Scientist: The target is a DUF2288 domain-containing protein from a Cellvibrionales bacterium.

Target sequence: MNDNMLDNIYEQTSKIAWRELARFFAGGKVLLVDNSLNLVEVAAAVSSDSTKVVSQWVGANQLAAVSDEQALDWHQKDEHLWAVVTAPWVLVQLIKKQ

Starting antibody Fv, numbered sequentially along each chain: VH: QVQLQESGPGLVKPSETLSLTCTVSGGSISTPFINWGWIRQPPGKGLEWIGSIDYGLPPDYNPSLKSRVTISVDTSKNQFSLKMNSMTAADTAVYYCARTPSSSDSDSDYYYYDAYAYWGQGTLVTVSS VL: QSALTQPPSVSGAPGQRVAISCTGSSANIGAGNDVHWYQQLPRTAPKLLIYGNSNRPSGVPDRFSGSQSGTSASLVITGLQPEDEADYFCQSLDSSLNAWVFGTGTKVTVL

Computed backbone of the complex, before any changes:
């Protein structure tokens, strides 16, 4: 994993309202990254096809699909998230509160 | 300022393949979370979404057209394209390319939205022998 | 394939109020997906008029307003003016089809 990859992923990471991610959710393309993880590093691992570490995160529920119940809650609250595209996924992470 | 321009043939014979290209200026096709769409409108009728692509993700297609449509991106030319096989007279329409807004657009305090804010002028495609 | 249903036409005199309905289903508007509205003047491309149910882009007059409730949405034009004579289309995401769907379109005529 090199600095150019991490910088590119960082530059492509955006703050987006959940309601604007509806098309990706409908297509089953959205994965939620737990706040214990660094979103850019997770995206880099997914981009690099780092199967072992990604499997560990999935097994620990640190990387998981968004449920219909979560999606409805986020829509009702007008939730905003960090989001980044790493083919074929859109990875999202809740914005930490102070 | 972002501009979109459709190009391609105005006349296509039945059973042949339509190829259209949308050339983008004033912005990059590679910008994340921008949706690049193809929409058509038969003369005197309504709008039909054909399909779209977000850079870095597989395209999405209208299920009624999916078997004969391909959308692709050429980043070196800052273009995205539509191919539609097996054209019939029912495919005669004005074809538009369009894109959604982004937070970097200069006249907005908006975040990303899933509405088509920028449209090309449209190009009429007639399917006739 | 499902479309969002709109009345084919509505009309009003200058200064009057007109409303355009957009009726969807549980798979699109009723799934919580936003509704967008487009104005299409004769021989021109559509123009985004309302996005995210009720927001106006810069340059759209405040006599245009949108709302959404249940499986339906509404576009209201107050103080109708001759330049408002156009076709109007609603749009939403259909979550079951994973597809954008447009409304059937409404012609607004200014008398």
């Amino acid at each position: 994993m090199n600095d150019n990859m991490l910088d590119n992923i960082y530059e492509q990471t955006s703050k987006i309202a959940w309601r604007e991610l509806a098309r990706f959710f409908a297509g089953g393309k959205v994965l939620l990254v737990d706040n214990s993880l660094n979103l850019v590093e997770v995206a880099a691992a997914v981009s690099s096809d780092s199967t072992k570490v990604v499997s560990q995160w999935v097994g620990a529920n640190q990387l998981a699909a968004v449920s219909d119940e979560q999606a409805l809650d986020w829509h009702q609250k007008d939730e905003h998230l960090w989001a980044v595209v790493t083919a074929p996924w859109v990875l999202v992470q809740l914005i930490k509160k102070q | 300022q972002v501009q979109l321009q459709e190009s391609g043939p105005g006349l296509v014979k039945p059973s042949e393949t339509l190829s259209l290209t949308c050339t983008v200026s004033g912005g990059s096709i590679s910008t994340p979370f921008i949706n690049w769409g193809w929409i058509r409108q038969p003369p005197g009728k309504g709008l039909e979404w054909i399909g779209s692509i977000d850079y870095g993700l597989p395209p999405d297609y209208n299920p009624s057209l999916k078997s004969r449509v391909t959308i692709s991106v050429d980043t070196s030319k800052n273009q995205f394209s539509l191919k539609m096989n097996s054209m019939t007279a029912a495919d005669t329409a004005v074809y538009y390319c369009a894109r959604t807004p982004s937070s970097s657009d200069s006249d907005s305090d908006y975040y990303y939205y899933d509405a088509y804010a920028y449209w090309g002028q449209g190009t009429l495609v007639t399917v006739s022998s | 394939q499902s479309a969002l249903t709109q009345p084919p036409s509505v009309s009003g005199a200058p200064g009057q109020r007109v409303a355009i309905s957009c009726t969807g289903s549980s798979a699109n508007i009723g799934a919580g997906n936003d509704v967008h509205w487009y104005q299409q003047l004769p021989r021109t491309a559509p123009k985004l008029l309302i996005y995210g149910n009720s927001n106006r882009p810069s340059g759209v007059p405040d006599r245009f307003s949108g709302s959404q409730s249940g499986t339906s949405a509404s576009l209201v034009i107050t103080g109708l003016q001759p330049e408002d004579e156009a076709d109007y289309f609603c749009q939403s995401l259909d979550s079951s089809l994973n597809a954008w769907v447009f409304g059937t379109g409404t012609k607004v005529t200014v008398l």

The structures and binding outcomes here all come from prediction, and none is measured.

Scientist: Suppose I say that light-chain D34Y would impair recognition of the target. True?

Colleague: True, predicted recognition is severely impaired. Light-chain Asp34, in CDR-L1, forms a salt bridge with target Arg19, although it also lies near the like-charged Glu20. With tyrosine, no reliable complex emerges. A bulky neutral ring cannot replace that charge pairing, which may explain the loss. The starting design remains our working design.

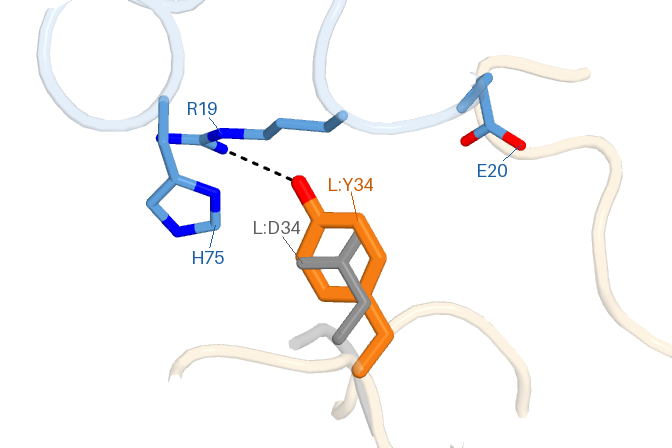
Light-chain D34Y beside target Arg19, Glu20 and His75, with the old side chain in gray, the new one in orange and target residues in blue. The close-ups each come from a single predicted structure, whose polar contacts are dashed; the text counts only contacts that most of the models share.

Scientist: Could light-chain L93V cost the binder some of its grip?

Colleague: Yes, the predicted grip loosens sharply. Light-chain Leu93, in CDR-L3, rests against target Ala22 and Arg23, and the valine variant has no dependable binding pose. Valine is also hydrophobic, but it is shorter and branches nearer the backbone, so it may not reach that helix. Leucine stays.

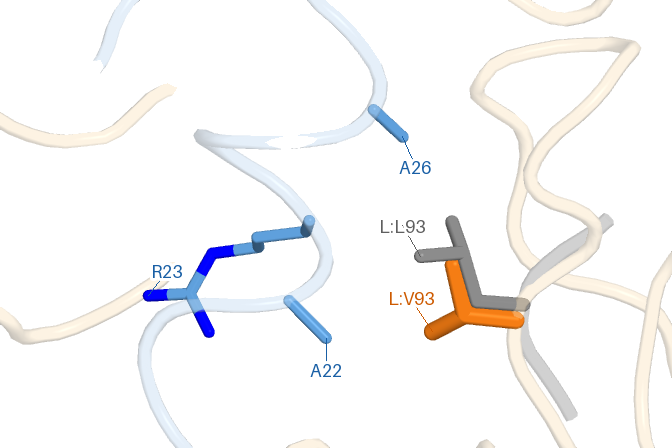
Light-chain L93V with target Ala22, Arg23 and Ala26.

Scientist: Would heavy-chain N35K together with light-chain D34E be a gain or a loss for binding?

Colleague: A large predicted loss, so neither is kept. Heavy-chain Asn35, in CDR-H1, lies against target Arg23, where lysine would bring a second positive charge. Light-chain Glu34 keeps its negative charge, but its extra length could spoil the pairing with target Arg19. The variant cannot be placed with confidence, and either mutation could be responsible.

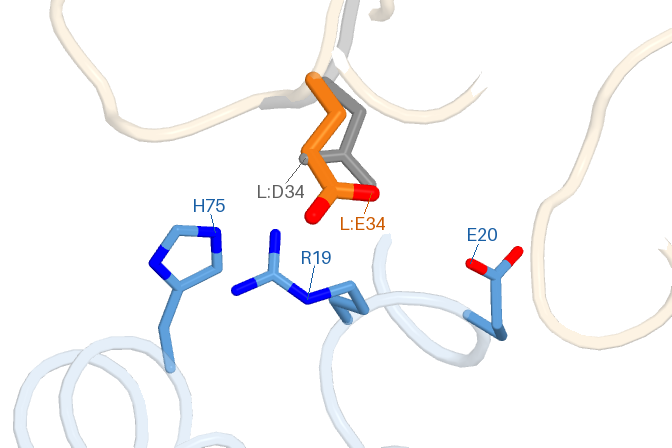
Light-chain D34E, laid onto the earlier design's pose, with target Arg19, Glu20 and His75.

Scientist: Should heavy-chain D114G be considered a gain-of-binding variant?

Colleague: Yes, it is predicted to gain binding. Heavy-chain Asp114, in CDR-H3, makes a backbone hydrogen bond to target Glu20 while holding a negative charge close to it. Glycine keeps the bond and sheds the charge, probably relieving repulsion. Nearby, heavy-chain Tyr111 now meets target Glu20 and heavy-chain Tyr113 meets target Arg19, while heavy-chain Tyr112 leaves target Ile16. D114G enters the working design.

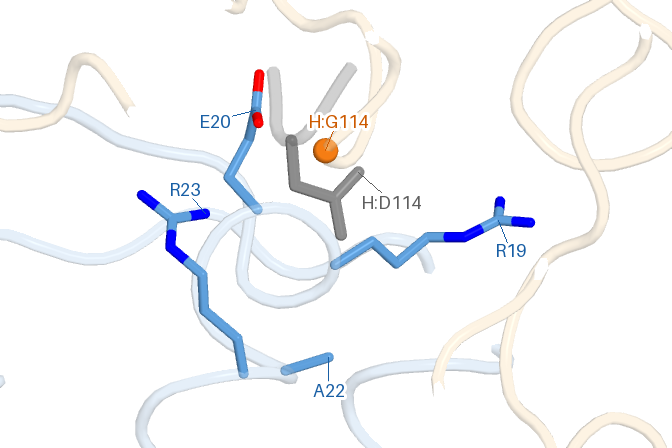
Heavy-chain D114G with target Arg19, Glu20, Ala22 and Arg23.

Scientist: Would heavy-chain N35Q make the binder better?

Colleague: Probably not; it looks far worse in the prediction. Glutamine offers the same amide as the asparagine touching target Arg23, just one carbon farther out, yet no convincing pose results. That suggests little spare room here. We keep asparagine.

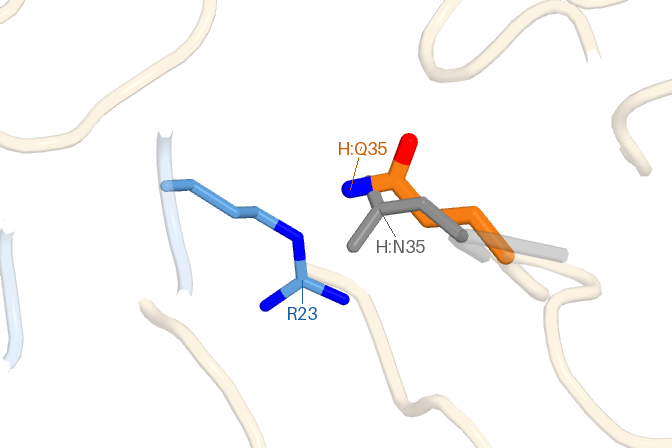
Heavy-chain N35Q with target Arg23.

Scientist: Does combining heavy-chain Y113G and G114F improve binding?

Colleague: No, it makes predicted binding worse. Heavy-chain Tyr113 sits against target Ala17 and Arg19 and hydrogen-bonds to Asp78. Glycine gives those up, keeping only the backbone bond to target Glu20. Meanwhile, heavy-chain Phe114 trades its position's backbone bond to target Glu20 for packing against Glu20 and Arg23. The new ring apparently fails to repay what is lost, though the two effects cannot be separated. The working design is unchanged.

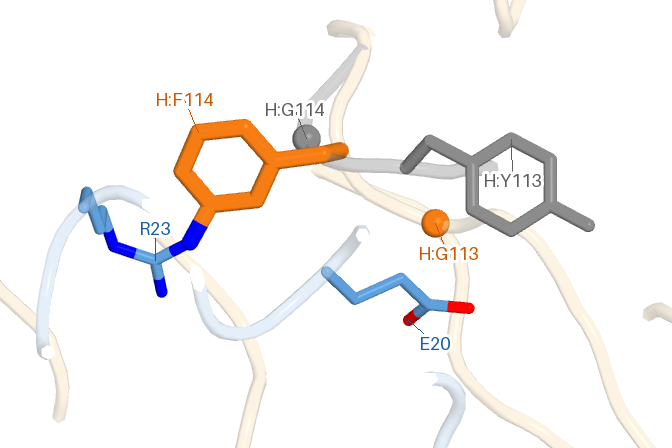
Heavy-chain Y113G and G114F, with the old binder laid onto the new pose, beside target Glu20 and Arg23.

Scientist: My next claim is that heavy-chain L57T would impair recognition. True?

Colleague: True, modelled recognition suffers badly. Heavy-chain Leu57, in CDR-H2, nestles against target Phe24, Val85 and Pro88. Threonine leaves the binding pose uncertain, plausibly because it is too short and polar to cover that hydrophobic patch. Leucine is retained.

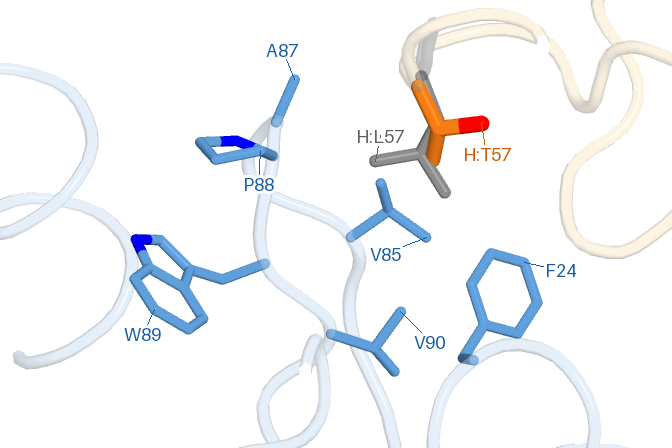
Heavy-chain L57T with target Phe24, Val85, Ala87, Pro88, Trp89 and Val90.

Scientist: Could heavy-chain D54W weaken the hold on the target?

Colleague: Yes, the predicted hold is much weaker. Heavy-chain Asp54, also in CDR-H2, forms a salt bridge with target Arg23 and touches Phe24. Tryptophan might seem a good neighbor for phenylalanine, but it removes the charge and needs far more space. No trustworthy complex is found, and aspartate stays.

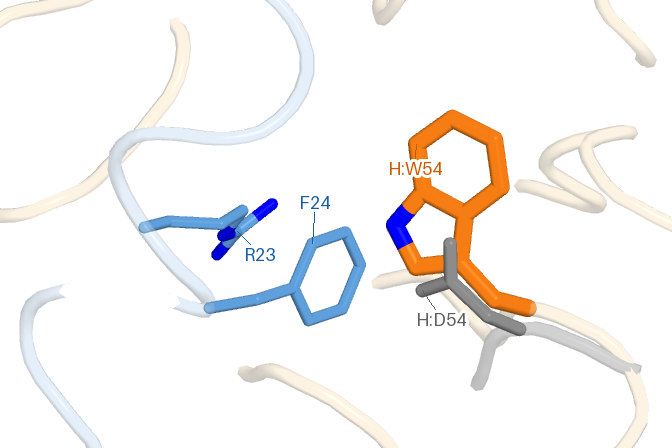
Heavy-chain D54W with target Arg23 and Phe24.

Scientist: Is heavy-chain N35Y a gain or a loss?

Colleague: A steep loss in predicted binding, so it is dropped. An aromatic ring can stack on arginine, but swapping the asparagine beside target Arg23 for tyrosine gives no settled pose. As with glutamine, crowding is a reasonable guess.

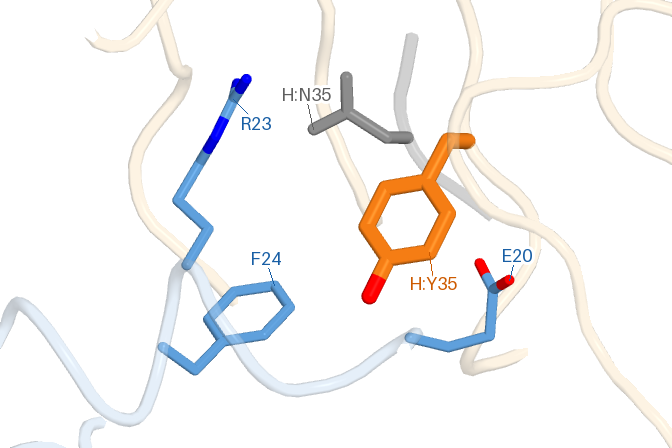
Heavy-chain N35Y with target Glu20, Arg23 and Phe24.

Scientist: Should we count heavy-chain F33I as a gain-of-binding variant?

Colleague: No, it is expected to lose a great deal of binding. Heavy-chain Phe33, in CDR-H1, fills a largely hydrophobic site formed by target Ser14, Ile16, Leu21, Phe24, Ala83, Val84, Val85 and Val90. The isoleucine variant finds no reliable placement. A smaller, branched side chain probably cannot fill the site as the flat ring does, so phenylalanine remains.

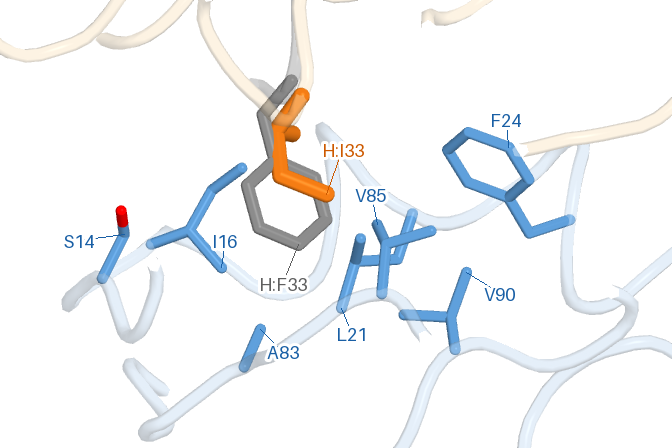
Heavy-chain F33I with target Ser14, Ile16, Leu21, Phe24, Ala83, Val85 and Val90.

Scientist: Would light-chain G32F make the binder better?

Colleague: Probably, yes; predicted binding improves. Light-chain Gly32, in CDR-L1, offers only a backbone hydrogen bond to target His75. Phenylalanine loses that bond but lies against target Phe25, Asp68, Ala71 and Leu72, and light-chain Gly52 gains a backbone bond to target Arg19. The likely benefit is covering a mostly hydrophobic helical surface that glycine cannot reach. G32F joins D114G in the working design.

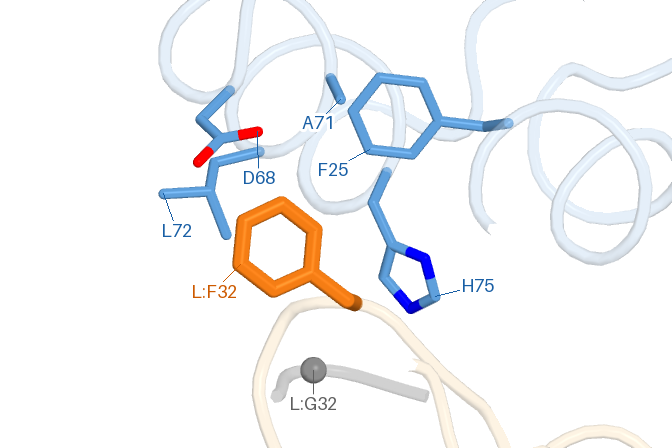
Light-chain G32F with target Phe25, Asp68, Ala71, Leu72 and His75.

Scientist: Do heavy-chain I34E and Y111V together improve binding?

Colleague: Yes, the prediction improves, and both are carried forward. Heavy-chain position 34 only grazes target Arg23 with either side chain, so there is no sign of a new salt bridge. In CDR-H3, Tyr111 touches target Ile16, Ala17 and Glu20 and hydrogen-bonds to the backbone of Lys15, whereas valine keeps only the Glu20 contact.

Scientist: Then where does the gain come from?

Colleague: The direct contacts don't explain it, but the surroundings shift. Heavy-chain Phe33 gains a backbone bond to target Arg23 and loses touch with Phe24, and heavy-chain Leu57 reaches target Ala87. Heavy-chain Ser103 makes a backbone bond to target Glu20, while heavy-chain Tyr113 and Gly114 lose theirs. The loops may settle more favorably, but neither mutation can be credited alone.

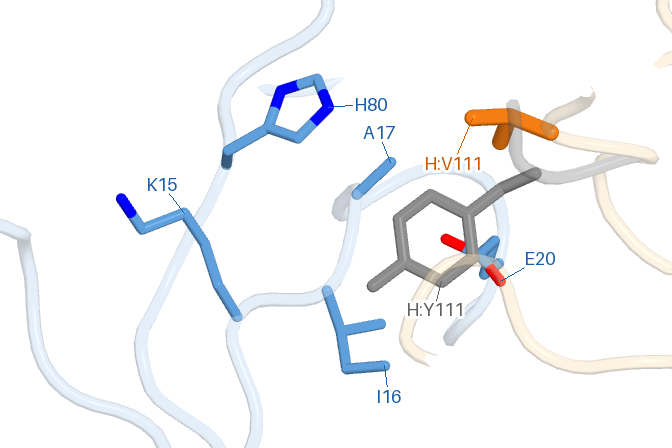
Heavy-chain Y111V with target Lys15, Ile16, Ala17, Glu20 and His80.

Scientist: Say I claim that heavy-chain D54T with L57R would impair recognition. True?

Colleague: True, computed recognition falls drastically. Threonine cannot preserve the salt bridge from heavy-chain Asp54 to target Arg23. Arginine puts a charge where heavy-chain Leu57 covers target Phe24, Val85, Ala87 and Pro88. Either could explain why no credible pose appears, and we keep neither.

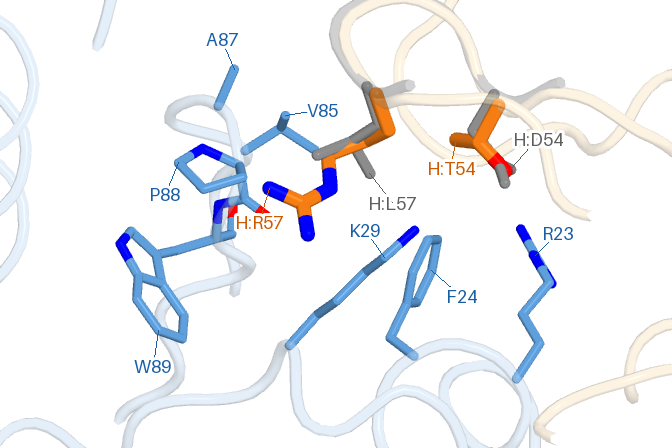
Heavy-chain L57R and D54T, laid onto the earlier design's pose, with target Arg23, Phe24, Lys29, Val85, Ala87, Pro88 and Trp89.

Scientist: Could heavy-chain N35R cost the binder some grip?

Colleague: Yes, the modelled grip loosens greatly. Where asparagine simply rests against target Arg23, arginine touches target Phe24 and brings a like charge close to Arg23. That target arginine loses its salt bridge to heavy-chain Asp54 and its backbone bond with heavy-chain Phe33, pairing with heavy-chain Asp60 instead. Heavy-chain Pro32 also picks up target Gln12. Since neutral glutamine and tyrosine fare badly too, size is probably the shared problem, with repulsion adding to it here. Asparagine stays.

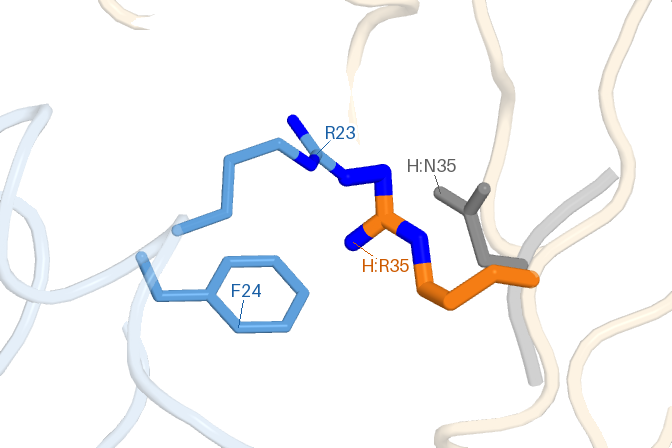
Heavy-chain N35R with target Arg23 and Phe24.

Scientist: Would light-chain D34S with L93R be a gain or a loss?

Colleague: A major predicted loss. Light-chain Asp34 now hydrogen-bonds to target His75 as well as pairing with Arg19, and serine lacks the charge for that pairing. Arginine in place of light-chain Leu93 would bring positive charge to the packing site on target Ala22 and Arg23. With no dependable pose, the blame cannot be divided, and both mutations are discarded.

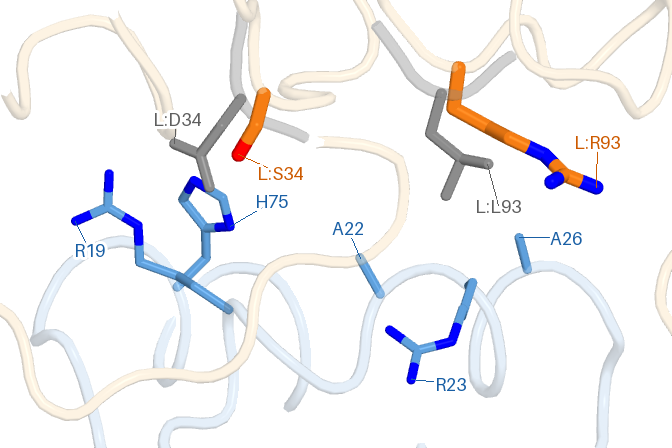
Light-chain L93R and D34S, laid onto the earlier design's pose, with target Arg19, Ala22, Arg23, Ala26 and His75.

Scientist: Should heavy-chain F33L be considered a gain-of-binding variant?

Colleague: No, it is predicted to lose binding. Leucine keeps the backbone bond to target Arg23 and the packing against Ile16, Val85 and Val90, and it adds Phe24. However, it no longer reaches target Ser14, Leu21, Ala83 or Val84. As with isoleucine, an aliphatic side chain seems to fill the site less well than the ring. Phenylalanine is kept.

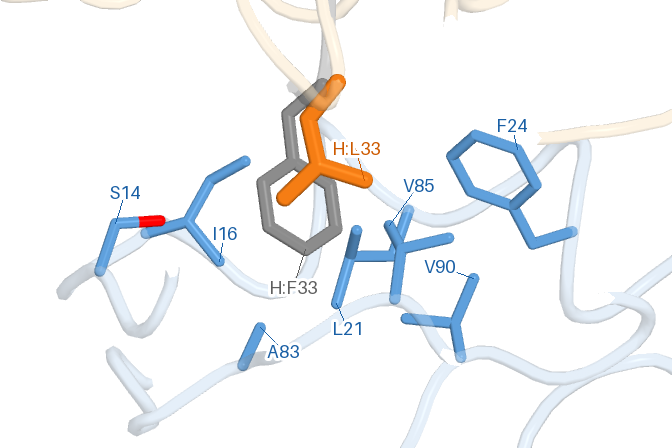
Heavy-chain F33L with target Ser14, Ile16, Leu21, Phe24, Ala83, Val85 and Val90.

Scientist: Which design comes out best overall?

Colleague: The one carrying heavy-chain I34E, Y111V and D114G with light-chain G32F. It is predicted to bind far better than the start, with a confidently modelled interface.

Final sequences: VH: QVQLQESGPGLVKPSETLSLTCTVSGGSISTPFENWGWIRQPPGKGLEWIGSIDYGLPPDYNPSLKSRVTISVDTSKNQFSLKMNSMTAADTAVYYCARTPSSSDSDSDYVYYGAYAYWGQGTLVTVSS VL: QSALTQPPSVSGAPGQRVAISCTGSSANIGAFNDVHWYQQLPRTAPKLLIYGNSNRPSGVPDRFSGSQSGTSASLVITGLQPEDEADYFCQSLDSSLNAWVFGTGTKVTVL

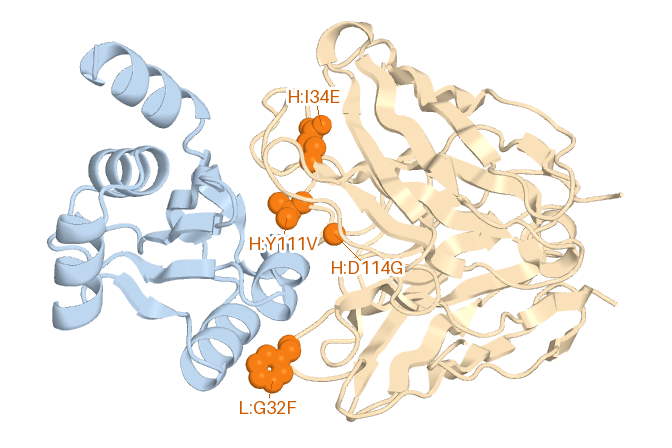
The whole final complex, with the target in pale blue, the binder in pale orange and side chains that differ from the start as orange spheres.

Scientist: So what does this target want from a binder?

Colleague: The predictions favor well-fitted hydrophobic side chains. That means phenylalanine at heavy-chain 33 for the site around target Ile16, Leu21 and Val85, and another at light-chain 32 for target Phe25, Ala71 and Leu72. Leucine suits heavy-chain 57, against target Phe24 and Pro88, and light-chain 93, against target Ala22 and Arg23.

They also favor aspartates facing the target's positive charges: light-chain Asp34 with Arg19 and heavy-chain Asp54 with Arg23. Heavy-chain Asp60 pairs with target Lys29, though that position is untested. Around target Glu20, they favor neutral heavy-chain residues, with Gly114, Val111 and a hydrogen bond from Ser103, while heavy-chain Tyr113 reaches target Arg19 and Asp78. Heavy-chain Glu34 and Val111 are supported only as a pair.

The predictions argue against shrinking the hydrophobic anchors, replacing the aspartates that pair with the target's arginines, putting negative charge at heavy-chain 114, or crowding target Arg23 with anything larger than asparagine at heavy-chain 35.